Varying the side chains of a nanobody against thioredoxin

Our target is the small redox protein thioredoxin: MALIHATQEDFEKIASTNEVVVVDFWATWCGPCRAFGPIFEQVSAKFEDVPFVKVDIDQSPDLASAAAIKAVPTVMVIKRGDVIYRQAGALLPADLEDLVNQAKAYDPSKDDENNKDDEGDSVSE

Our starting binder is a nanobody of 115 residues: QLQLVESGGGLVQAGGSMRLSCAASRNGEIDDMGWHRQAPGKQRELVAKIDYEKTYDADSVKGRFTISRDNTKNTVYLQMNSLKVEDTAVYYCAALHKNTFHMYWGQGTQVTVSS

The site centers on the target's Trp29, Cys30, Gly31 and Pro32, beside a loop running from Ile69 to Pro73. The nanobody meets it with its third binding loop, CDR3, a few residues from CDR1 and CDR2, and part of its framework. Numbering is sequential along each chain and follows no antibody scheme.

All structures and effects on binding here are computed estimates, untested by experiment. Each round makes substitutions in the best design so far, which we call the reference.

We begin with His97Asp and Lys98Arg in CDR3, and with them the binder is expected to bind more tightly. Neither position holds a steady contact with the target before or after, so the contacts do not explain the gain. Both substitutions go into the new reference.

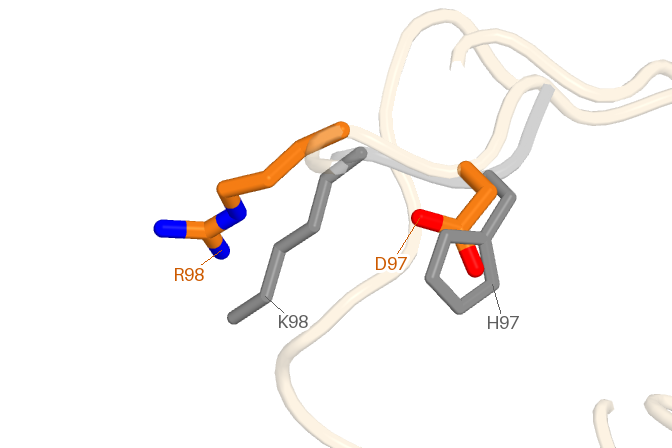
His97Asp and Lys98Arg, with old side chains gray and new ones orange; target residues, blue in these close-ups, are here too distant to draw. These views use one predicted model apiece and draw its polar contacts as dashes; the discussion ignores those that don't recur across predictions.

Where Asp32Met and Met103Ile are made, predicted affinity slips. In the reference, the binder's Asp32 in CDR1 lies against the target's Cys30 and hydrogen bonds to the backbone of Gly31. The binder's Met103 in CDR3 nestles among the target's Trp29, Ile57 and Ile69 through Val72, with a backbone hydrogen bond to Lys70. The variant cannot be placed reliably on the target, so its contacts are unknown. We keep the reference.

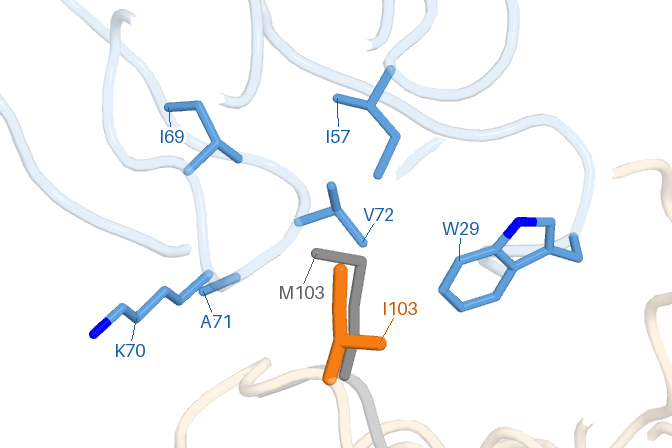
Met103Ile among the target's Trp29, Ile57 and Ile69 through Val72.

Leu96Asp with Phe101Leu yields a binder predicted to grip far less firmly. These CDR3 positions normally cover the target's Pro32, with Leu96 also reaching the target's Trp29 and Phe101 its Ala88 and Gly89. No dependable arrangement emerges for the variant, but putting a charge on this nonpolar patch and removing a ring could both be costly.

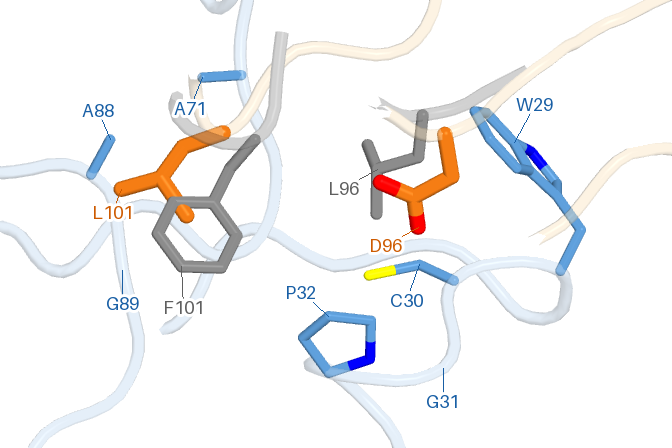
Phe101Leu and Leu96Asp near the target's Trp29, Pro32, Ala88 and Gly89.

For the variant with Asp32Thr and Met103Val, computed affinity is far lower than the reference's, and its position on the target is uncertain. Both new side chains are short and branch near the backbone. Valine probably cannot fill the space beside the target's Trp29 as methionine does, and threonine may miss the hydrogen bond to the target's Gly31.

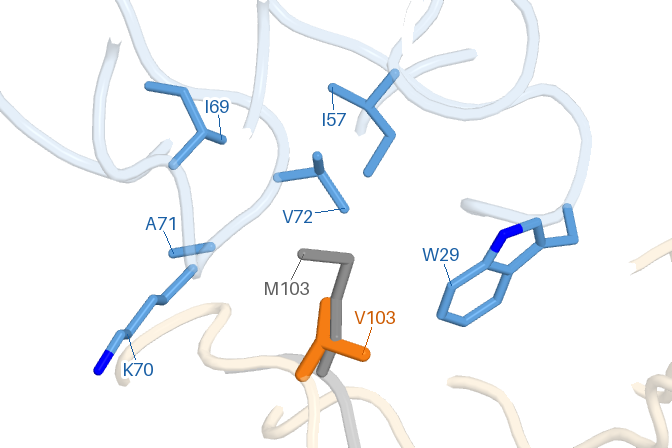
Met103Val with the target's Trp29, Ile57 and Ile69 through Val72.

The next round brings Asp32Glu and Ala95Ser, and the predicted outcome is essentially no change. Glutamate keeps the hydrogen bond to the target's Gly31 but gives up contact with Cys30. Position 95 in CDR3 loses only a glancing touch on the target's Trp29, whose backbone gains a hydrogen bond from the binder's Lys49. This suggests that the acidic group at binder position 32 matters more than its exact reach. The reference stays.

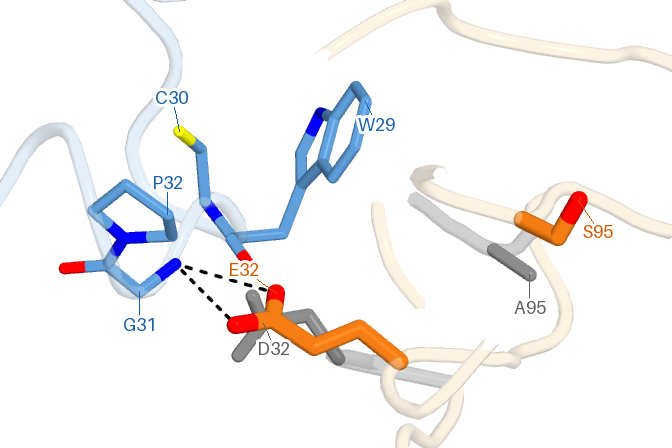
Asp32Glu and Ala95Ser beside the target's Trp29 through Pro32.

With Asp32Trp and Lys54Arg, the binder is expected to bind far less tightly, and the model offers no trustworthy complex. The binder's Lys54, in CDR2, has no lasting contact to lose, and arginine keeps its charge. Suspicion therefore falls on tryptophan, a bulky ring replacing the small acid that bonds to the target's Gly31.

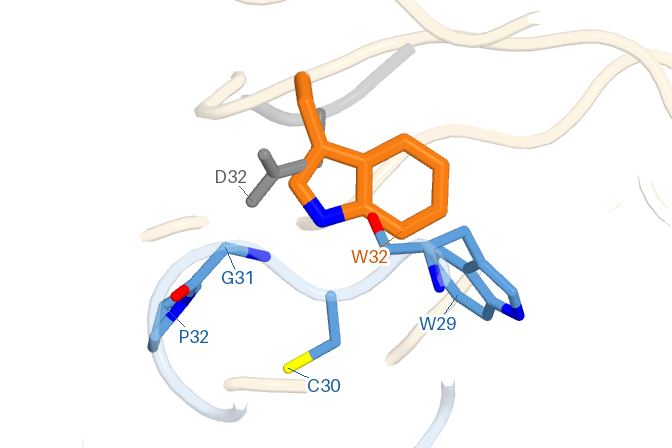
Asp32Trp next to the target's Trp29, Cys30, Gly31 and Pro32.

Where Leu96Asp and Thr100Ala are made, modelled affinity drops sharply, with no clear placement of the binder. Its Thr100 only grazes the target's Ala71 and Ala88 in the reference, whereas its Leu96 rests on the target's Trp29 and Pro32. The likelier cause is aspartate, which would have to shed water to occupy leucine's place.

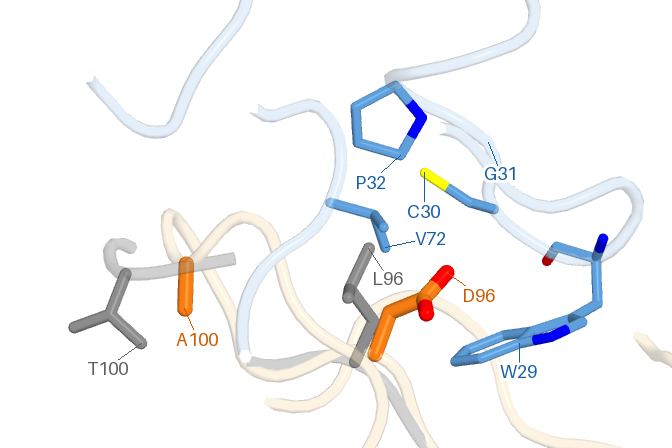
Leu96Asp and Thr100Ala with the target's Trp29 through Pro32 and Val72.

Asp32Trp with Met103Glu gives a binder expected to hold the target far less firmly. The bound geometry is unresolved, so we reason from the reference. Besides removing the acid that meets the target's Gly31, this pair sends a charge into the largely nonpolar pocket formed by the target's Trp29, Ile57 and Val72.

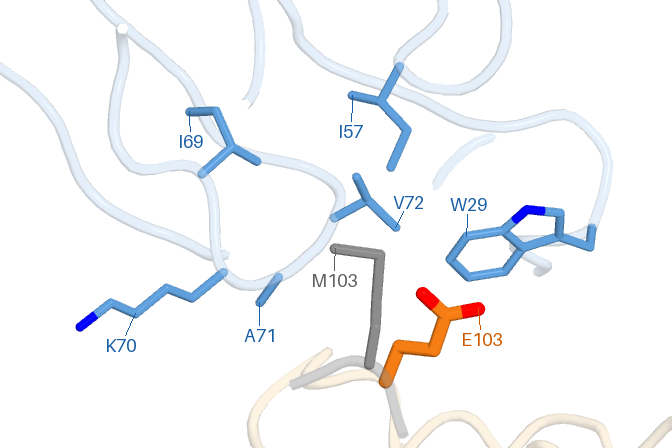
Met103Glu amid the target's Trp29, Ile57 and Ile69 through Val72.

For Phe101Ile with Met103Leu, predicted affinity is far lower, and no convincing complex results. Notice that both new side chains are still hydrophobic. Shape apparently matters too, whether it is the flat ring over the target's Pro32, the flexible, unbranched methionine beside the target's Trp29, or both.

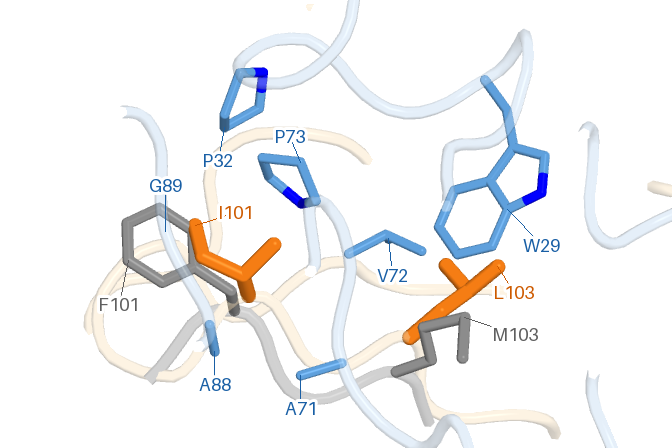
Phe101Ile and Met103Leu near the target's Trp29, Pro32, Val72 and Ala88.

Now we make Leu96Glu and His102Leu, and the computed outcome is a decline. Glutamate still touches the target's Pro32 but leaves Trp29. The binder's His102 lies along the target's Lys70 and hydrogen bonds to its backbone, which a leucine side chain cannot do; leucine meets the target's Ala88 instead. The whole binder shifts, and despite some new contacts, its Phe101 loses the target's Gly89 and the backbone hydrogen bond with Val72. The pair seems to unseat CDR3.

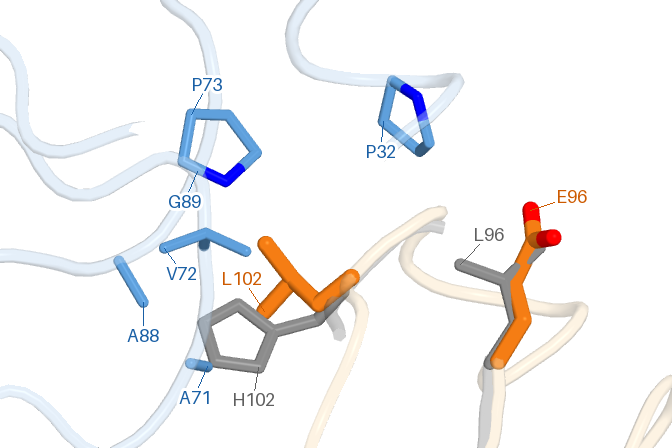
His102Leu and Leu96Glu with the target's Pro32, Ala71, Val72 and Ala88.

With Lys49Met and His102Tyr, the binder is expected to bind more tightly. Methionine, in CDR2, keeps lysine's contact with the target's Trp29 while removing a positive charge near the target's Arg34. Tyrosine trades histidine's contacts with the target's Lys70 for one with Ala71. The binder's Asp31, Asp32 and Gln43 also gain contact with the target's Pro32, Trp29 and Pro61, respectively. Less repulsion or better packing could be responsible, and we cannot separate the two substitutions. This becomes the reference.

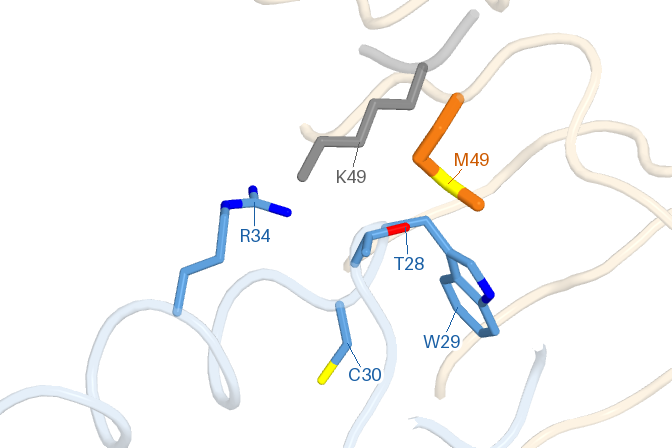
Lys49Met beside the target's Thr28, Trp29, Cys30 and Arg34.

Where Tyr56Asp and Phe101Ile are made, predicted affinity falls. Position 56, in CDR2, loses its contact with the target's Arg34. Isoleucine keeps the backbone hydrogen bond with the target's Val72 and touches Ala71, Val72 and Ala88, but no longer reaches Pro32, Pro73 or Gly89. Proline packs well against aromatic rings, so losing that cover plausibly hurts. Neither substitution is kept from this round.

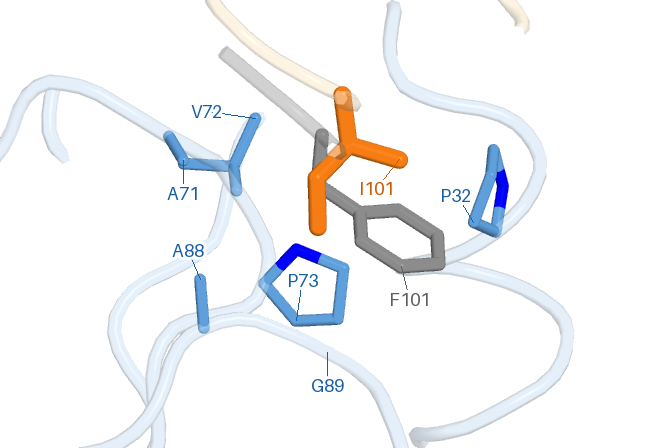
Phe101Ile among the target's Pro32, Ala71 through Pro73, Ala88 and Gly89.

Asp32Leu with Leu96Asp yields a binder modelled to grip far less firmly, with no settled position on the target. In effect, an acid and a leucine trade places. The target's Gly31 backbone would lose its hydrogen bond partner while its Pro32 would face a charge, a likely mismatch at both spots.

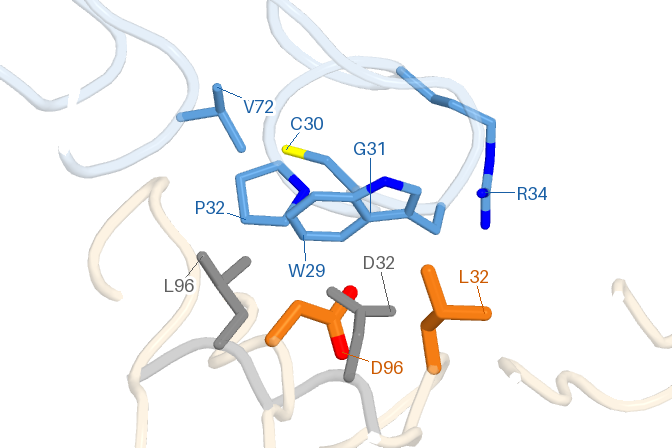
Asp32Leu and Leu96Asp near the target's Trp29 through Pro32, Arg34 and Val72.

For Phe101Glu with Met103Leu, computed affinity is far lower. We cannot read new contacts with any confidence, but the pair alters two broadly engaged side chains at once, exchanging the ring on the target's Pro32 and Pro73 for a charge and putting a branch beside its Trp29.

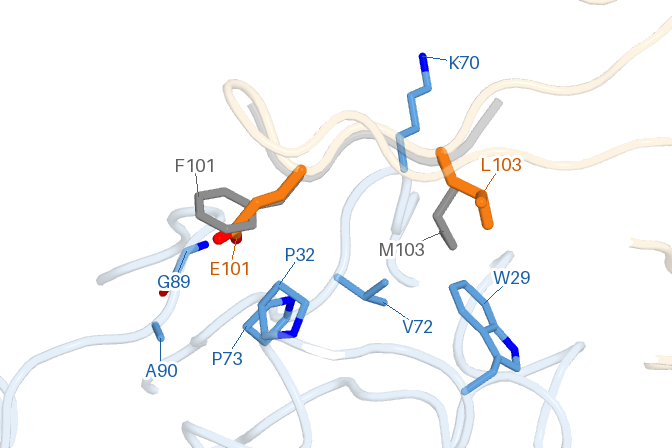
Phe101Glu and Met103Leu with the target's Trp29, Pro32, Lys70, Val72 and Pro73.

Next come Met49Lys and Tyr56Asp, and the predicted outcome is an improvement. The restored lysine now lies against the target's Thr28 and Trp29 and hydrogen bonds to the Thr28 backbone, which methionine's side chain cannot offer. Aspartate again gives up the target's Arg34. Elsewhere, the binder's Leu46, Ala94 and Arg98 pick up the target's Asp58, Trp29 and Pro32, respectively, while CDR1 loses some packing. Lysine at 49 is evidently no liability in itself; perhaps the new acid offsets its charge. Both substitutions enter the reference.

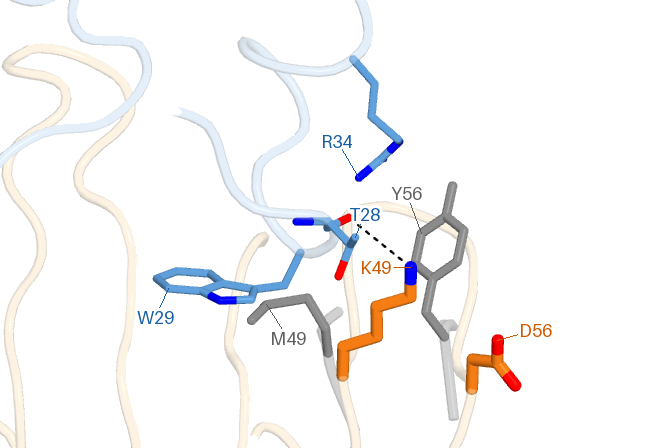
Met49Lys and Tyr56Asp beside the target's Thr28, Trp29 and Arg34.

With Leu96Asn and Phe101Tyr, the binder is expected to bind far less tightly, and how it would sit is unclear. Asparagine puts a polar group where leucine covers the target's Cys30 and Pro32, and tyrosine adds a hydroxyl that may not fit near the target's Ala88 and Gly89. Either could account for the loss.

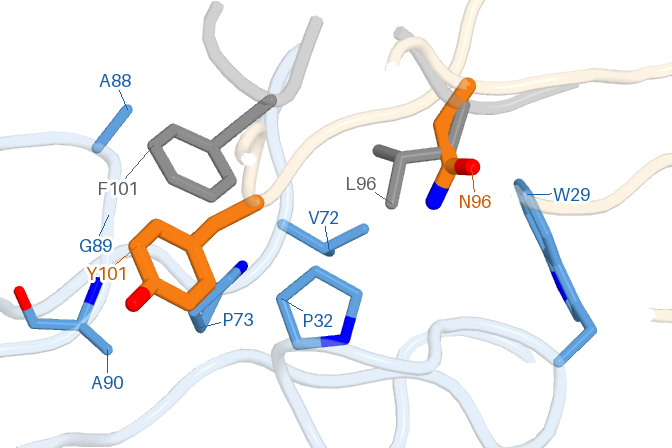
Phe101Tyr and Leu96Asn near the target's Trp29, Pro32, Ala88 and Gly89.

Where Phe101Glu and Tyr102Leu are made, modelled affinity falls steeply. Glutamate retains only the target's Pro32, losing Ala88, Gly89 and the backbone bond with Val72. Leucine moves from the target's Lys70 to Ala71 and Ala88. The binder shifts so that its Met103 bonds to the target's Val72, and its hydrogen bonds to the target's Gly31 and Asp62 disappear. One or both aromatic rings probably help keep CDR3 in register.

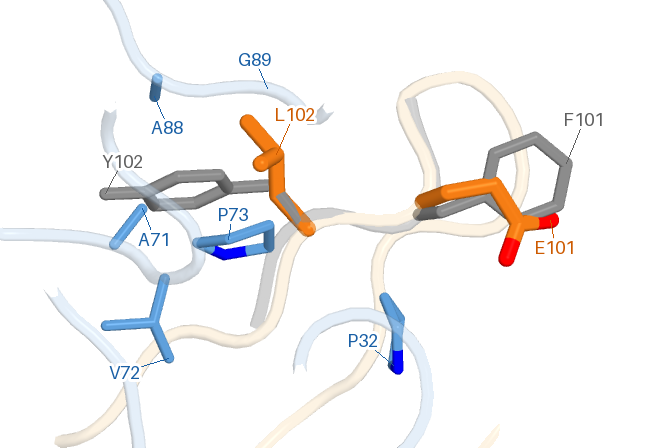
Phe101Glu and Tyr102Leu with the target's Pro32, Ala71, Val72 and Ala88.

Leu96Arg with Phe101Tyr produces a binder predicted to hold far less firmly, without a reliable bound structure. A long, positive side chain may suit the target's Cys30 and Pro32 no better than an acid does, although the accompanying tyrosine could also be to blame.

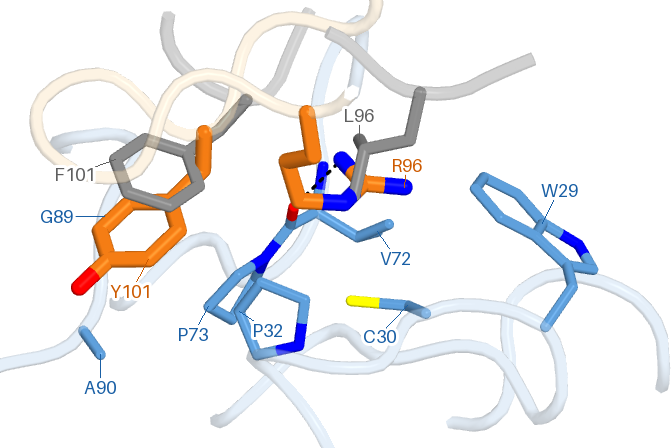
Phe101Tyr and Leu96Arg beside the target's Trp29, Cys30, Pro32 and Gly89.

For Asp32Val with Arg98Asp, computed affinity is far lower. Valine loses both the hydrogen bond to the target's Gly31 and the contact with Trp29, and aspartate only brushes the target's Pro32, where arginine rested. The binder's His36 and Trp105 gain interactions with the target's Trp29, apparently too little to compensate. This fits a preference for an acid at binder position 32, though the charge reversal at 98 may contribute.

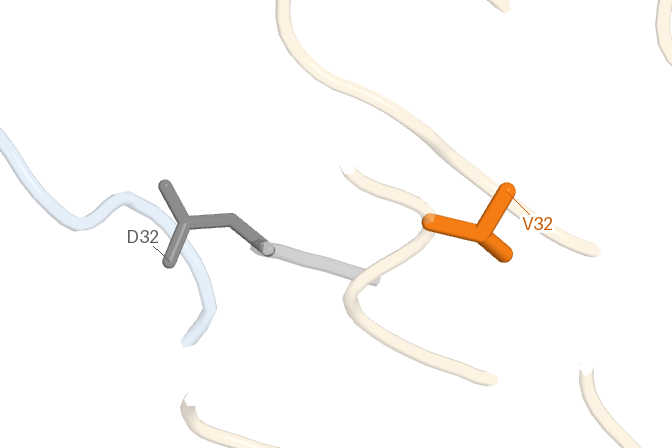
Asp32Val, with no target residue near enough to draw.

The best design overall is thus the reference set in round fifteen. It differs from the start by Tyr56Asp, His97Asp, Lys98Arg and His102Tyr and is predicted to bind far better, with moderate confidence in the modelled interface.

Here is its sequence: QLQLVESGGGLVQAGGSMRLSCAASRNGEIDDMGWHRQAPGKQRELVAKIDYEKTDDADSVKGRFTISRDNTKNTVYLQMNSLKVEDTAVYYCAALDRNTFYMYWGQGTQVTVSS

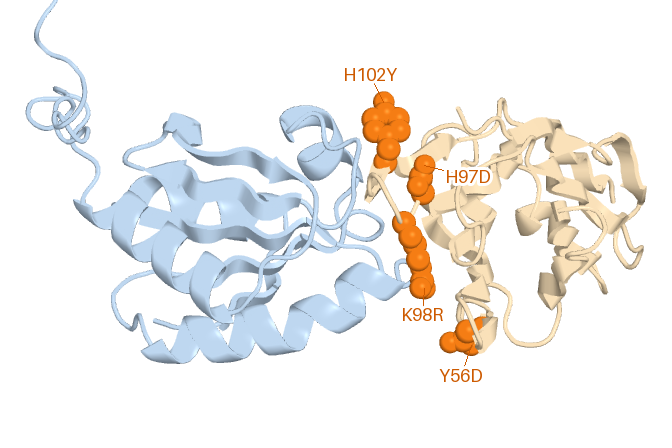
The whole final complex, with the target pale blue, the binder pale orange and side chains that differ from the start as orange spheres.

So what does this target want? Since substitutions come in pairs, our reading of each position is an inference. The predictions favor a hydrophobic CDR3 core of particular shape: leucine at 96 over the target's Cys30 and Pro32, phenylalanine at 101 across its Pro32, Ala88 and Gly89, and methionine at 103 in the pocket beside its Trp29. Backbone hydrogen bonds to the target's Lys70 and Val72 secure that loop, while the binder's His36, Leu46 and Ala94 help enclose the tryptophan.

Around this core, they favor an acid at binder position 32 for the target's Gly31 backbone, tyrosine at 102, aspartate and arginine at 97 and 98, and lysine at 49 when aspartate occupies 56. In the final model, the binder's Asp51 also forms a salt bridge with the target's Arg34, and its Gln43 hydrogen bonds to the target's Asp62. The predictions argue against polar or charged residues at binder position 96, nonacidic ones at 32, and replacements for Phe101 or Met103, even those that look conservative.